Q: What surface does this minibinder cover on its target, the HrcA C-terminal domain-containing protein from Candidatus Uhrbacteria?

Target: MESLDERKSFILRILIEEYILLAEPVGSKFLVSKYELTISPATIRHEMGQLEAHGYLFAPHPSSGRIPTEKGYEYYLEHFLSTKSQPKCKSDWVERLQQVKGEEQKIKELAKVLADLSGEMVIVAFDPHWSYYTGVSQLFRKPDFADLSILHSLSDLLDQCDGVITRIFDSIPNEPQIFLGKKNPFGKDMATIITRYTYGNIHEGILGLLGPIRMNYATNMALVEHAQSLIHELY

Starting binder: DDDDDSSSSRSDREENREAIRQRLQALKEFVEKNKDELTPEIAKEIVLEFAEVAEEYSDDPEFTKEQVKELIEFILKYLKQ

This is the structural model for those sequences.
Amino acid sequence: MESLDERKSFILRILIEEYILLAEPVGSKFLVSKYELTISPATIRHEMGQLEAHGYLFAPHPSSGRIPTEKGYEYYLEHFLSTKSQPKCKSDWVERLQQVKGEEQKIKELAKVLADLSGEMVIVAFDPHWSYYTGVSQLFRKPDFADLSILHSLSDLLDQCDGVITRIFDSIPNEPQIFLGKKNPFGKDMATIITRYTYGNIHEGILGLLGPIRMNYATNMALVEHAQSLIHELY
Amino acid sequence: DDDDDSSSSRSDREENREAIRQRLQALKEFVEKNKDELTPEIAKEIVLEFAEVAEEYSDDPEFTKEQVKELIEFILKYLKQ
């Protein structure tokens, strides 16, 4: 496990949190202003340069702010990830599930709730060859997918989804996993939070949430864990 | 016998699929009629709105995938790369 000094760690944390919110490269002046830092923008810029040199950040253009790399997100998830609790979340789950009969239909409804609450795409696989997905349009409405290439990306995802599920179905553990970039079997421009679910001791499947690499990992992880727990309680 | 309920359910699913097909055709006609005003932003909104409707009404990911891909391929004929 790699560890950064306190200043670099703090700057990486706040940079990633702002990028998750804004979806735009983050500059040193912005960080100083928003966080009312006593550290000069020049010092912050130097620290960001060091973070870039060590592979945690990159500049999309020579004079731009910085964007987290896959390595940057991995450090963030390991050191700063925290779960948030939301009362509205819990209320929506209970009411929608009570209106639906049958375990498969309840799992589909959970996927719809998860997609609604996360704003991401959700996949539920009932077996290696039978899956349900929802929230495709809202995923591709995000600013991360702003140009015309989005139509090709959407077509490719739709073509590849079933094959990916078939390939990975038996390898996903019970603990939720996060796959970023090159490690993401659904596409290198995305992130996936994915877990195995069980109910009735013998029924197993896959629950996956697909979003941009800049997704809100803390909230989305908590939502996936809660959905997994609710599926476990269907018996 | 209880097959009437099963028959009605199958009929409802076919009606939903037909409604989605009709909407796809209407969108194709709209795009053709307004092709000189078609922008990437408008094309994106047309495809994503249709994907949302098809997903909601069909509850059939494979059918939704086929319809959305057909719309994408149709629209891309009118947009330059």
């Amino acid at each position: 496990m790699e560890s950064l000094d306190e200043r670099k760690s703090f700057i990486l944390r706040i940079l990633i949190e702002e990028y998750i919110l804004l979806a735009e490269p983050v500059g040193s002046k912005f960080l100083v202003s928003k966080y009312e830092l006593t550290i000069s923008p020049a010092t912050i810029r130097h620290e960001m340069g060091q973070l870039e040199a060590h592979g945690y950040l990159f500049a999309p253009h020579p004079s731009s702010g910085r964007i987290p790399t896959e390595k940057g997100y991995e450090y963030y998830l390991e050191h700063f990830l925290s779960t948030k609790s939301q009362p509205k979340c819990k209320s929506d789950w209970v009411e929608r599930l009570q209106q639906v009969k049958g375990e498969e239909q309840k799992i589909k409804e959970l996927a719809k709730v998860l997609a609604d609450l996360s704003g991401e795409m959700v996949i539920v696989a009932f077996d290696p060859h039978w899956s349900y997905y929802t929230g495709v349009s809202q995923l591709f409405r995000k600013p991360d997918f702003a140009d015309l290439s989005i139509l090709h990306s959407l077509s490719d995802l739709l073509d590849q989804c079933d094959g990916v599920i078939t390939r990975i179905f038996d390898s996903i553990p019970n603990e939720p996993q996060i796959f970023l970039g090159k490690k993401n079997p659904f596409g290198k421009d995305m992130a996936t939070i994915i877990t195995r679910y069980t109910y009735g001791n013998i029924h197993e499947g896959i629950l996956g949430l697909l979003g941009p690499i800049r997704m809100n990992y803390a909230t989305n992880m908590a939502l996936v864990e809660h959905a997994q727990s609710l599926i476990h309680e269907l018996y | 016998d209880d097959d009437d309920d099963s028959s009605s359910s199958r009929s409802d699913r076919e009606e939903n699929r037909e409604a989605i097909r009709q909407r796809l055709q209407a969108l194709k006609e709209f795009v053709e009629k307004n092709k000189d005003e078609l922008t990437p932003e408008i094309a994106k909104e047309i495809v994503l709105e249709f994907a949302e409707v098809a997903e909601e009404y069909s509850d059939d990911p494979e059918f939704t995938k086929e319809q959305v891909k057909e719309l994408i391929e149709f629209i891309l004929k009118y947009l330059k790369q």

A: Its second and third helices cover a mostly helical patch. Target F140, L151, L154 and L158 are hydrophobic, with charged R141, D159 and D162 nearby and a strand carrying Y132 and Y133 alongside. All structures and binding outcomes here are computed, not measured.

Q: Which way, if any, would the binder mutations E45Q+E52S+P61Y+K65Y move predicted binding?

A: Downward. The salt bridges from E45 to target R141 and from K65 to target D162 disappear, and the binder shifts. Y65 gains packing against target Y133 and V136, apparently too little to compensate. The starting binder remains the working design.

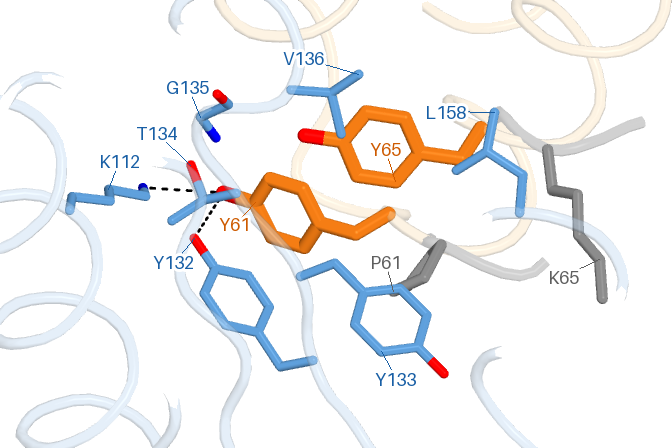
K65Y and P61Y near target Y132, Y133 and L158, with old side chains gray, new ones orange and target residues blue. The close-ups each come from a single predicted structure, whose polar contacts are dashed; the text follows the consensus of the predictions, so the two can differ.

Q: Would one expect E41L+L48H+E62Q+L76F to bind less well than the working design?

A: Yes, weaker binding is predicted, with no reliable placement. L48 lies against target S137, F140 and R141, where a more polar histidine may fit poorly, though any of the mutations could contribute.

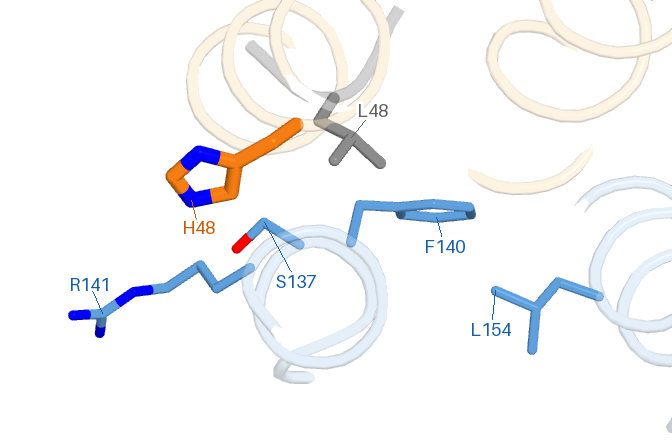
L48H beside target S137, F140 and R141.

Q: Does K44L+E45K+E49S+E55I improve predicted binding?

A: No, it makes it far worse, and the complex is uncertain. Leucine and isoleucine cannot reproduce the hydrogen bonds of K44 to target F145 and E55 to target T134 and G135. E45K also puts a positive charge where target R141 had an acidic partner.

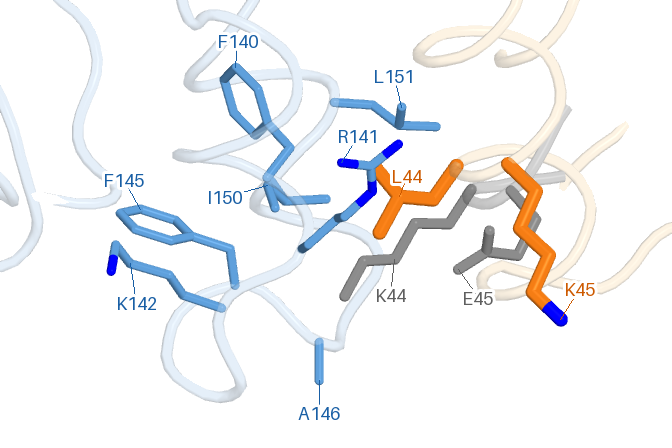
K44L and E45K near target R141, F145 and I150.

Q: Where would V47F+D59I take predicted binding?

A: Sharply downward, with no dependable arrangement. V47 rests against target L151, where a ring may be too bulky, and D59I removes the charge that pairs with target K108.

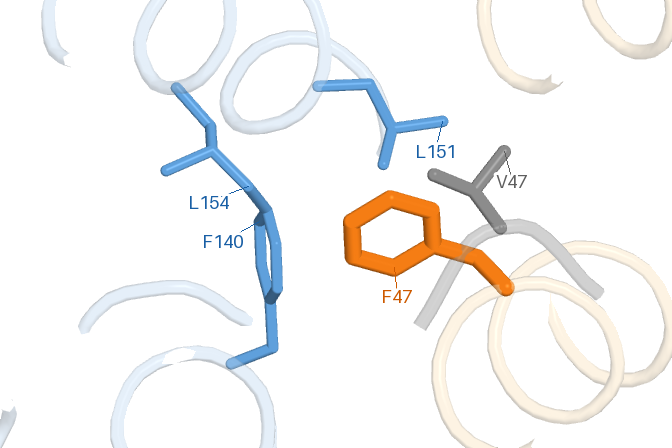
V47F near target F140, L151 and L154.

Q: Is L48Y+Y57I+K69L+L76I predicted to bind less well?

A: Yes, its predicted binding is much weaker, and its position is unresolved. Tyrosine might crowd the space L48 fills beside target F140, while leucine cannot keep K69's salt bridge to target D159.

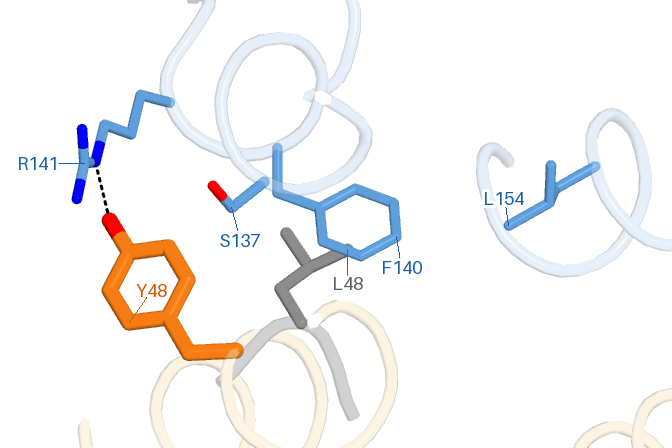
L48Y beside target S137, F140 and R141.

Q: Does E52Y+E55W+I72L+L76I help in the model?

A: No, predicted binding is far worse, without a trustworthy fit. Large aromatics replace two glutamates, probably disrupting E55's hydrogen bonds to target T134 and G135. The other mutations reshape side chains touching target L151, and their effect cannot be separated.

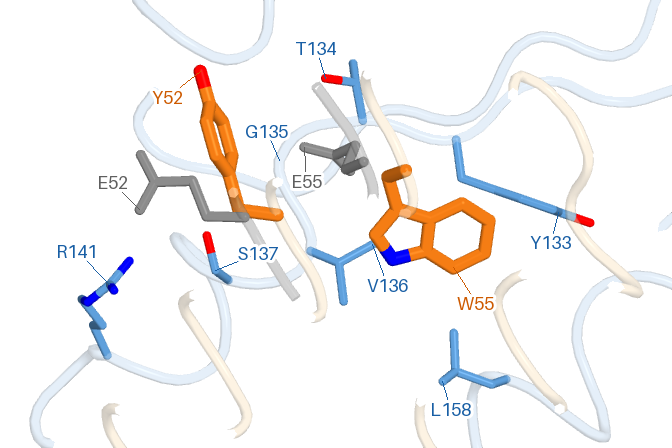
E55W and E52Y near target T134, G135 and R141.

Q: In what direction would L48Q+K69R push predicted binding?

A: Steeply downward, with no convincing complex. Arginine keeps the positive charge facing target D159, so the likelier problem is polar glutamine replacing leucine against target F140.

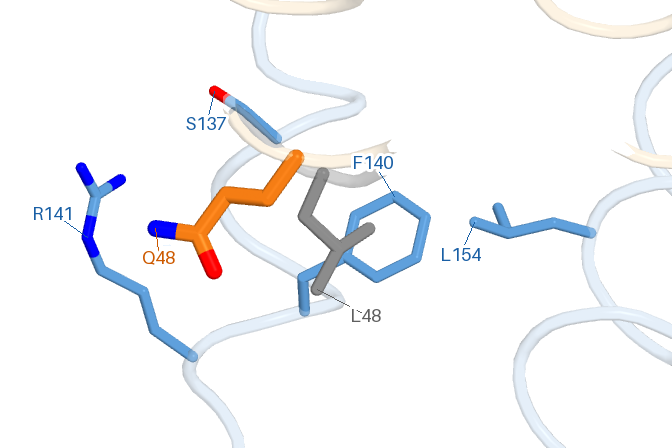
L48Q beside target S137, F140 and R141.

Q: Would I42K+K69L be expected to bind less well?

A: Yes, weaker binding is predicted, and the docking is unclear. K69L removes the partner of target D159. I42 has no stable target contact, but a charge there could disturb the binder's own fold.

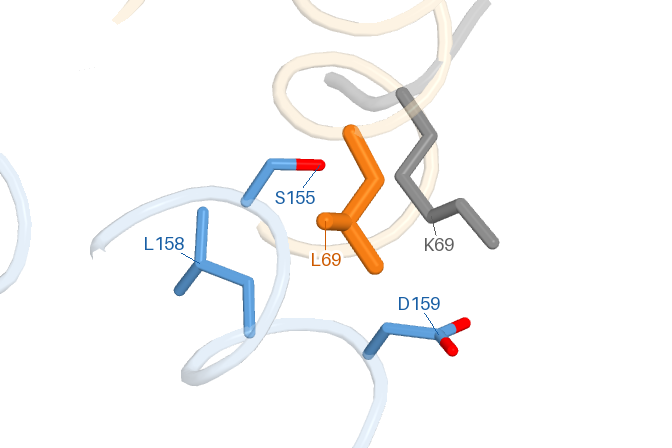
K69L near target S155, L158 and D159.

Q: Does E41K+K44Q+I72L+L76I improve predicted binding?

A: Yes, greatly, and it becomes the working design. The binder shifts. Q44 hydrogen-bonds to the backbone of target F140 and K142, replacing K44's bond to F145, and K41 newly touches target A146. L72 keeps target L151 and L154 while adding F140 and S155, and I76 adds target H152 to L151. Closer packing and backbone bonding plausibly outweigh the loss of E45's salt bridge. I72L+L76I fares badly alongside E52Y+E55W, so context matters.

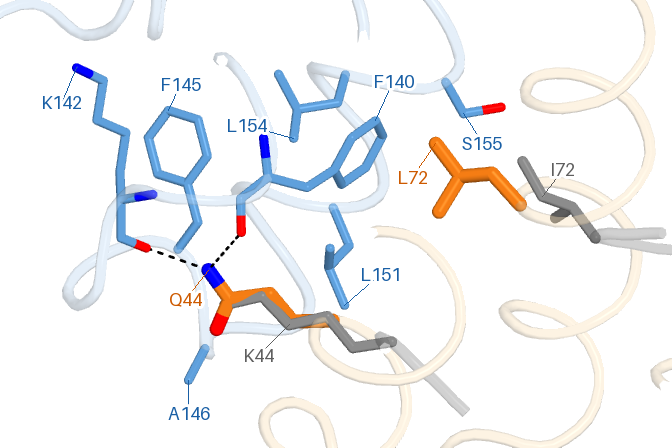
K44Q and I72L near target F140, K142, L151 and L154.

Q: From there, which way would A51P+K65H move predicted binding?

A: Far downward, with the placement in doubt. A51 now sits against target S137, and proline is likely to distort its helix. Histidine also lacks the flexible chain that K65 lays along target Y133, L158 and C161.

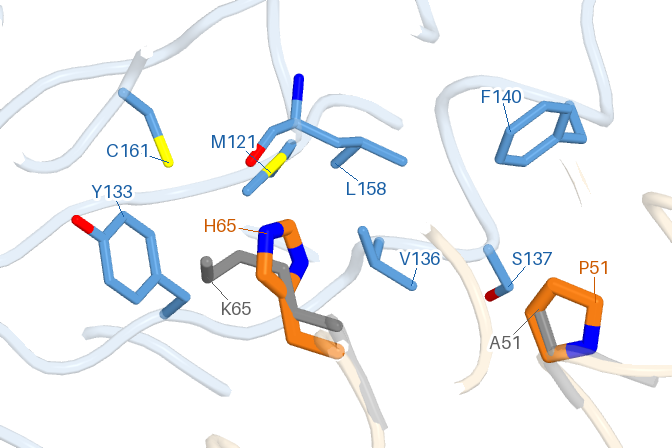
K65H and A51P near target Y133, S137 and L158, with the variant overlaid on the earlier pose.

Q: Is A51I+K65M+K69N+K80Y expected to bind less well than the working design?

A: Yes, its modeled binding is far weaker, and no clear complex emerges. Isoleucine may crowd target S137, and K69N gives up the salt bridge to target D159. Neither cause is isolated.

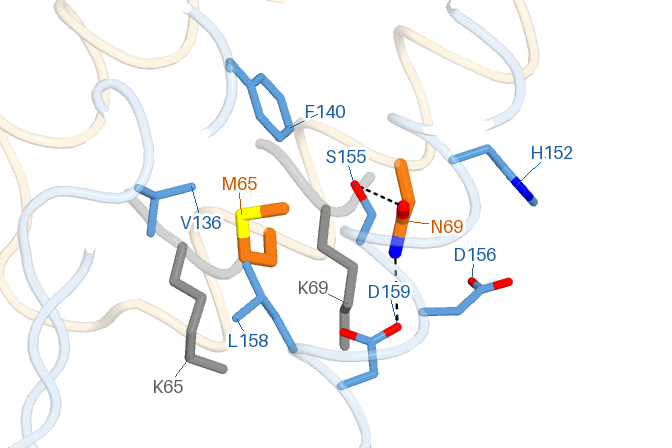
K65M and K69N near target V136, L158 and D159.

Q: Does D2N+P61S improve modeled binding?

A: Yes, and both mutations carry into the working design. P61 touches target Y132, whereas S61 also packs against Y133 and hydrogen-bonds to its backbone, a bond proline cannot donate. Position 2 has no lasting target contact either way, so serine is the likelier contributor.

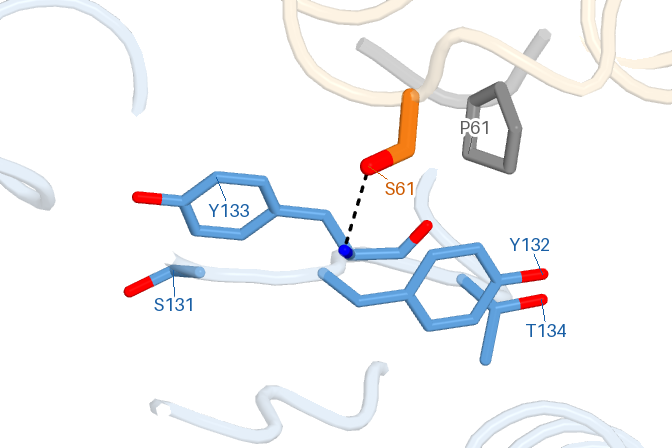
P61S beside target Y132 and Y133.

Q: What direction is predicted for E55Y+E62K?

A: Strongly downward. E55's hydrogen bonds to target G135, V136 and S137 give way to tyrosine packing against target Y133 and V136, and the binder moves. E62K removes a repulsion with target D162, but evidently cannot offset the losses.

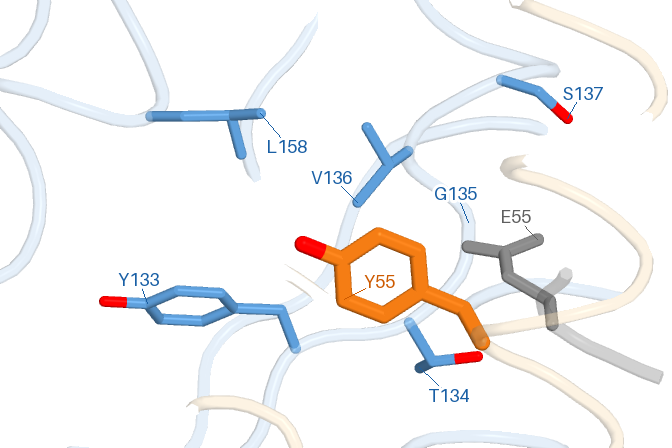
E55Y near target Y133, G135, V136 and S137.

Q: Would one expect E62R+L72A to bind less well?

A: Yes, it is predicted to bind much less well. Alanine retains only target L151, losing F140, L154 and S155, and the binder slips. R62 gains a hydrogen bond to the backbone of target H129, which seemingly cannot make up for that packing.

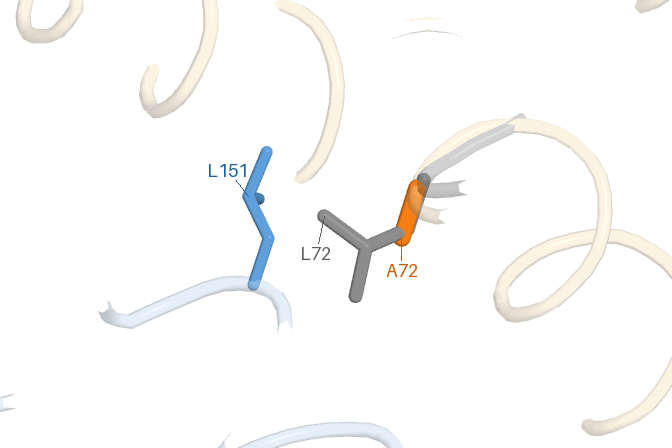
L72A beside target L151, with the old binder overlaid on the new pose.

Q: Does V47T+E52A+S61N+K80R improve predicted binding?

A: No, it is far worse. T47 still touches target F140, but E52's salt bridge to target R141, S61's bond to target Y133 and K80's contact with target H152 all vanish. These losses may add up.

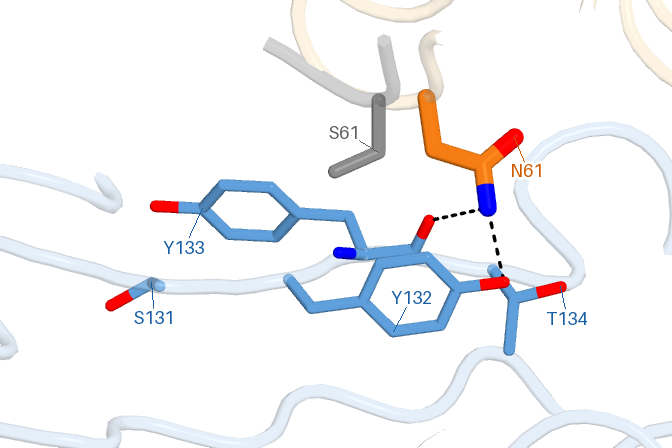
S61N beside target Y132 and Y133.

Q: Where would L72S+I76Q send predicted binding?

A: Downward. Q76 gains hydrogen bonds to target H152 and the L151 backbone, but S72 keeps only target L151 and the binder shifts. As with alanine, a small residue seems to leave this hydrophobic patch underfilled.

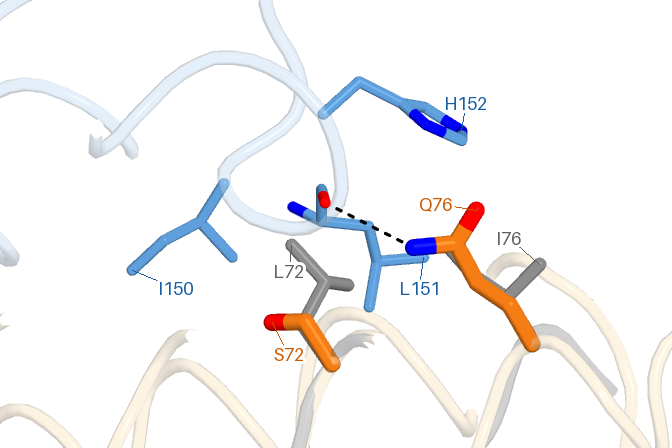
L72S and I76Q near target L151 and H152, with the old binder overlaid on the new pose.

Q: Should K41L+L48M+K65M+E73A be expected to bind less well?

A: Yes, weaker binding is predicted. M65 adds packing against target M121 and V136 but loses lysine's bonds to target D162 and the L158 backbone, while M48 loses target S137. Removing E73's repulsion with target D159 apparently does not compensate.

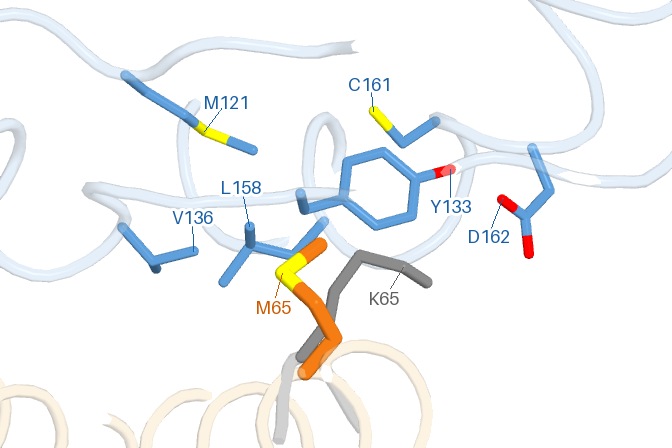
K65M near target M121, L158 and D162.

Q: Does Q44I+E52N+K69I+L72V improve predicted binding?

A: No, it makes it far worse, and the binder's position is unsettled. Isoleucine cannot supply Q44's hydrogen bonds, the charges pairing with target R141 and D159 are gone, and valine probably underfills L72's site.

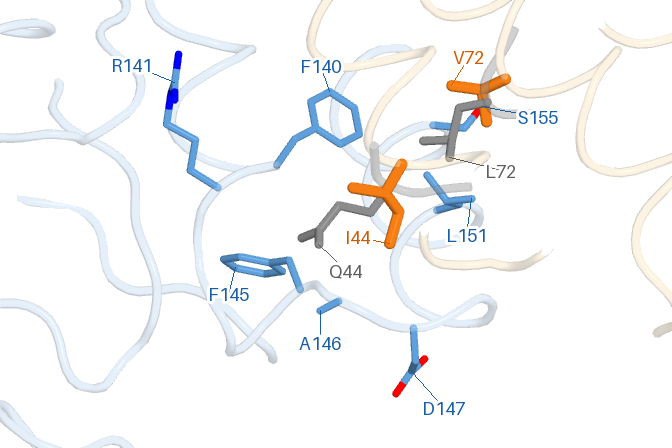
Q44I and L72V near target F140, A146 and L151.

Q: Which design comes out best overall?

A: The one carrying D2N+E41K+K44Q+P61S+I72L+L76I. It is predicted to bind far better than the start, with a confidently modeled interface.

Final binder: DNDDDSSSSRSDREENREAIRQRLQALKEFVEKNKDELTPKIAQEIVLEFAEVAEEYSDDSEFTKEQVKELLEFIIKYLKQ

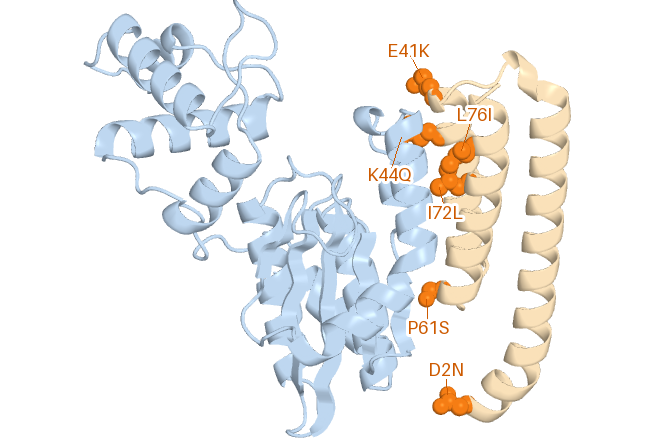
The final complex, with the target pale blue, the binder pale orange and side chains that differ from the start as orange spheres.

Q: What does this target want from a binder?

A: The predictions favor an aliphatic center, with binder L48 and L72 against target F140, I76 against target L151 and H152, and compact V47 and A51 alongside. Around it, they favor polar side chains that reach the target's backbone: Q44 to F140 and K142, E55 to G135 and V136, and S61 to Y133. Complementary charges complete the interface, with binder E52 facing target R141, and binder K65 and K69 facing target D162 and D159.

They disfavor shrinking position 72, polar or aromatic residues at 48, bulky hydrophobics at 55, proline at 51 and giving up those salt bridges. Because mutations come in groups, these preferences are inferences rather than isolated effects.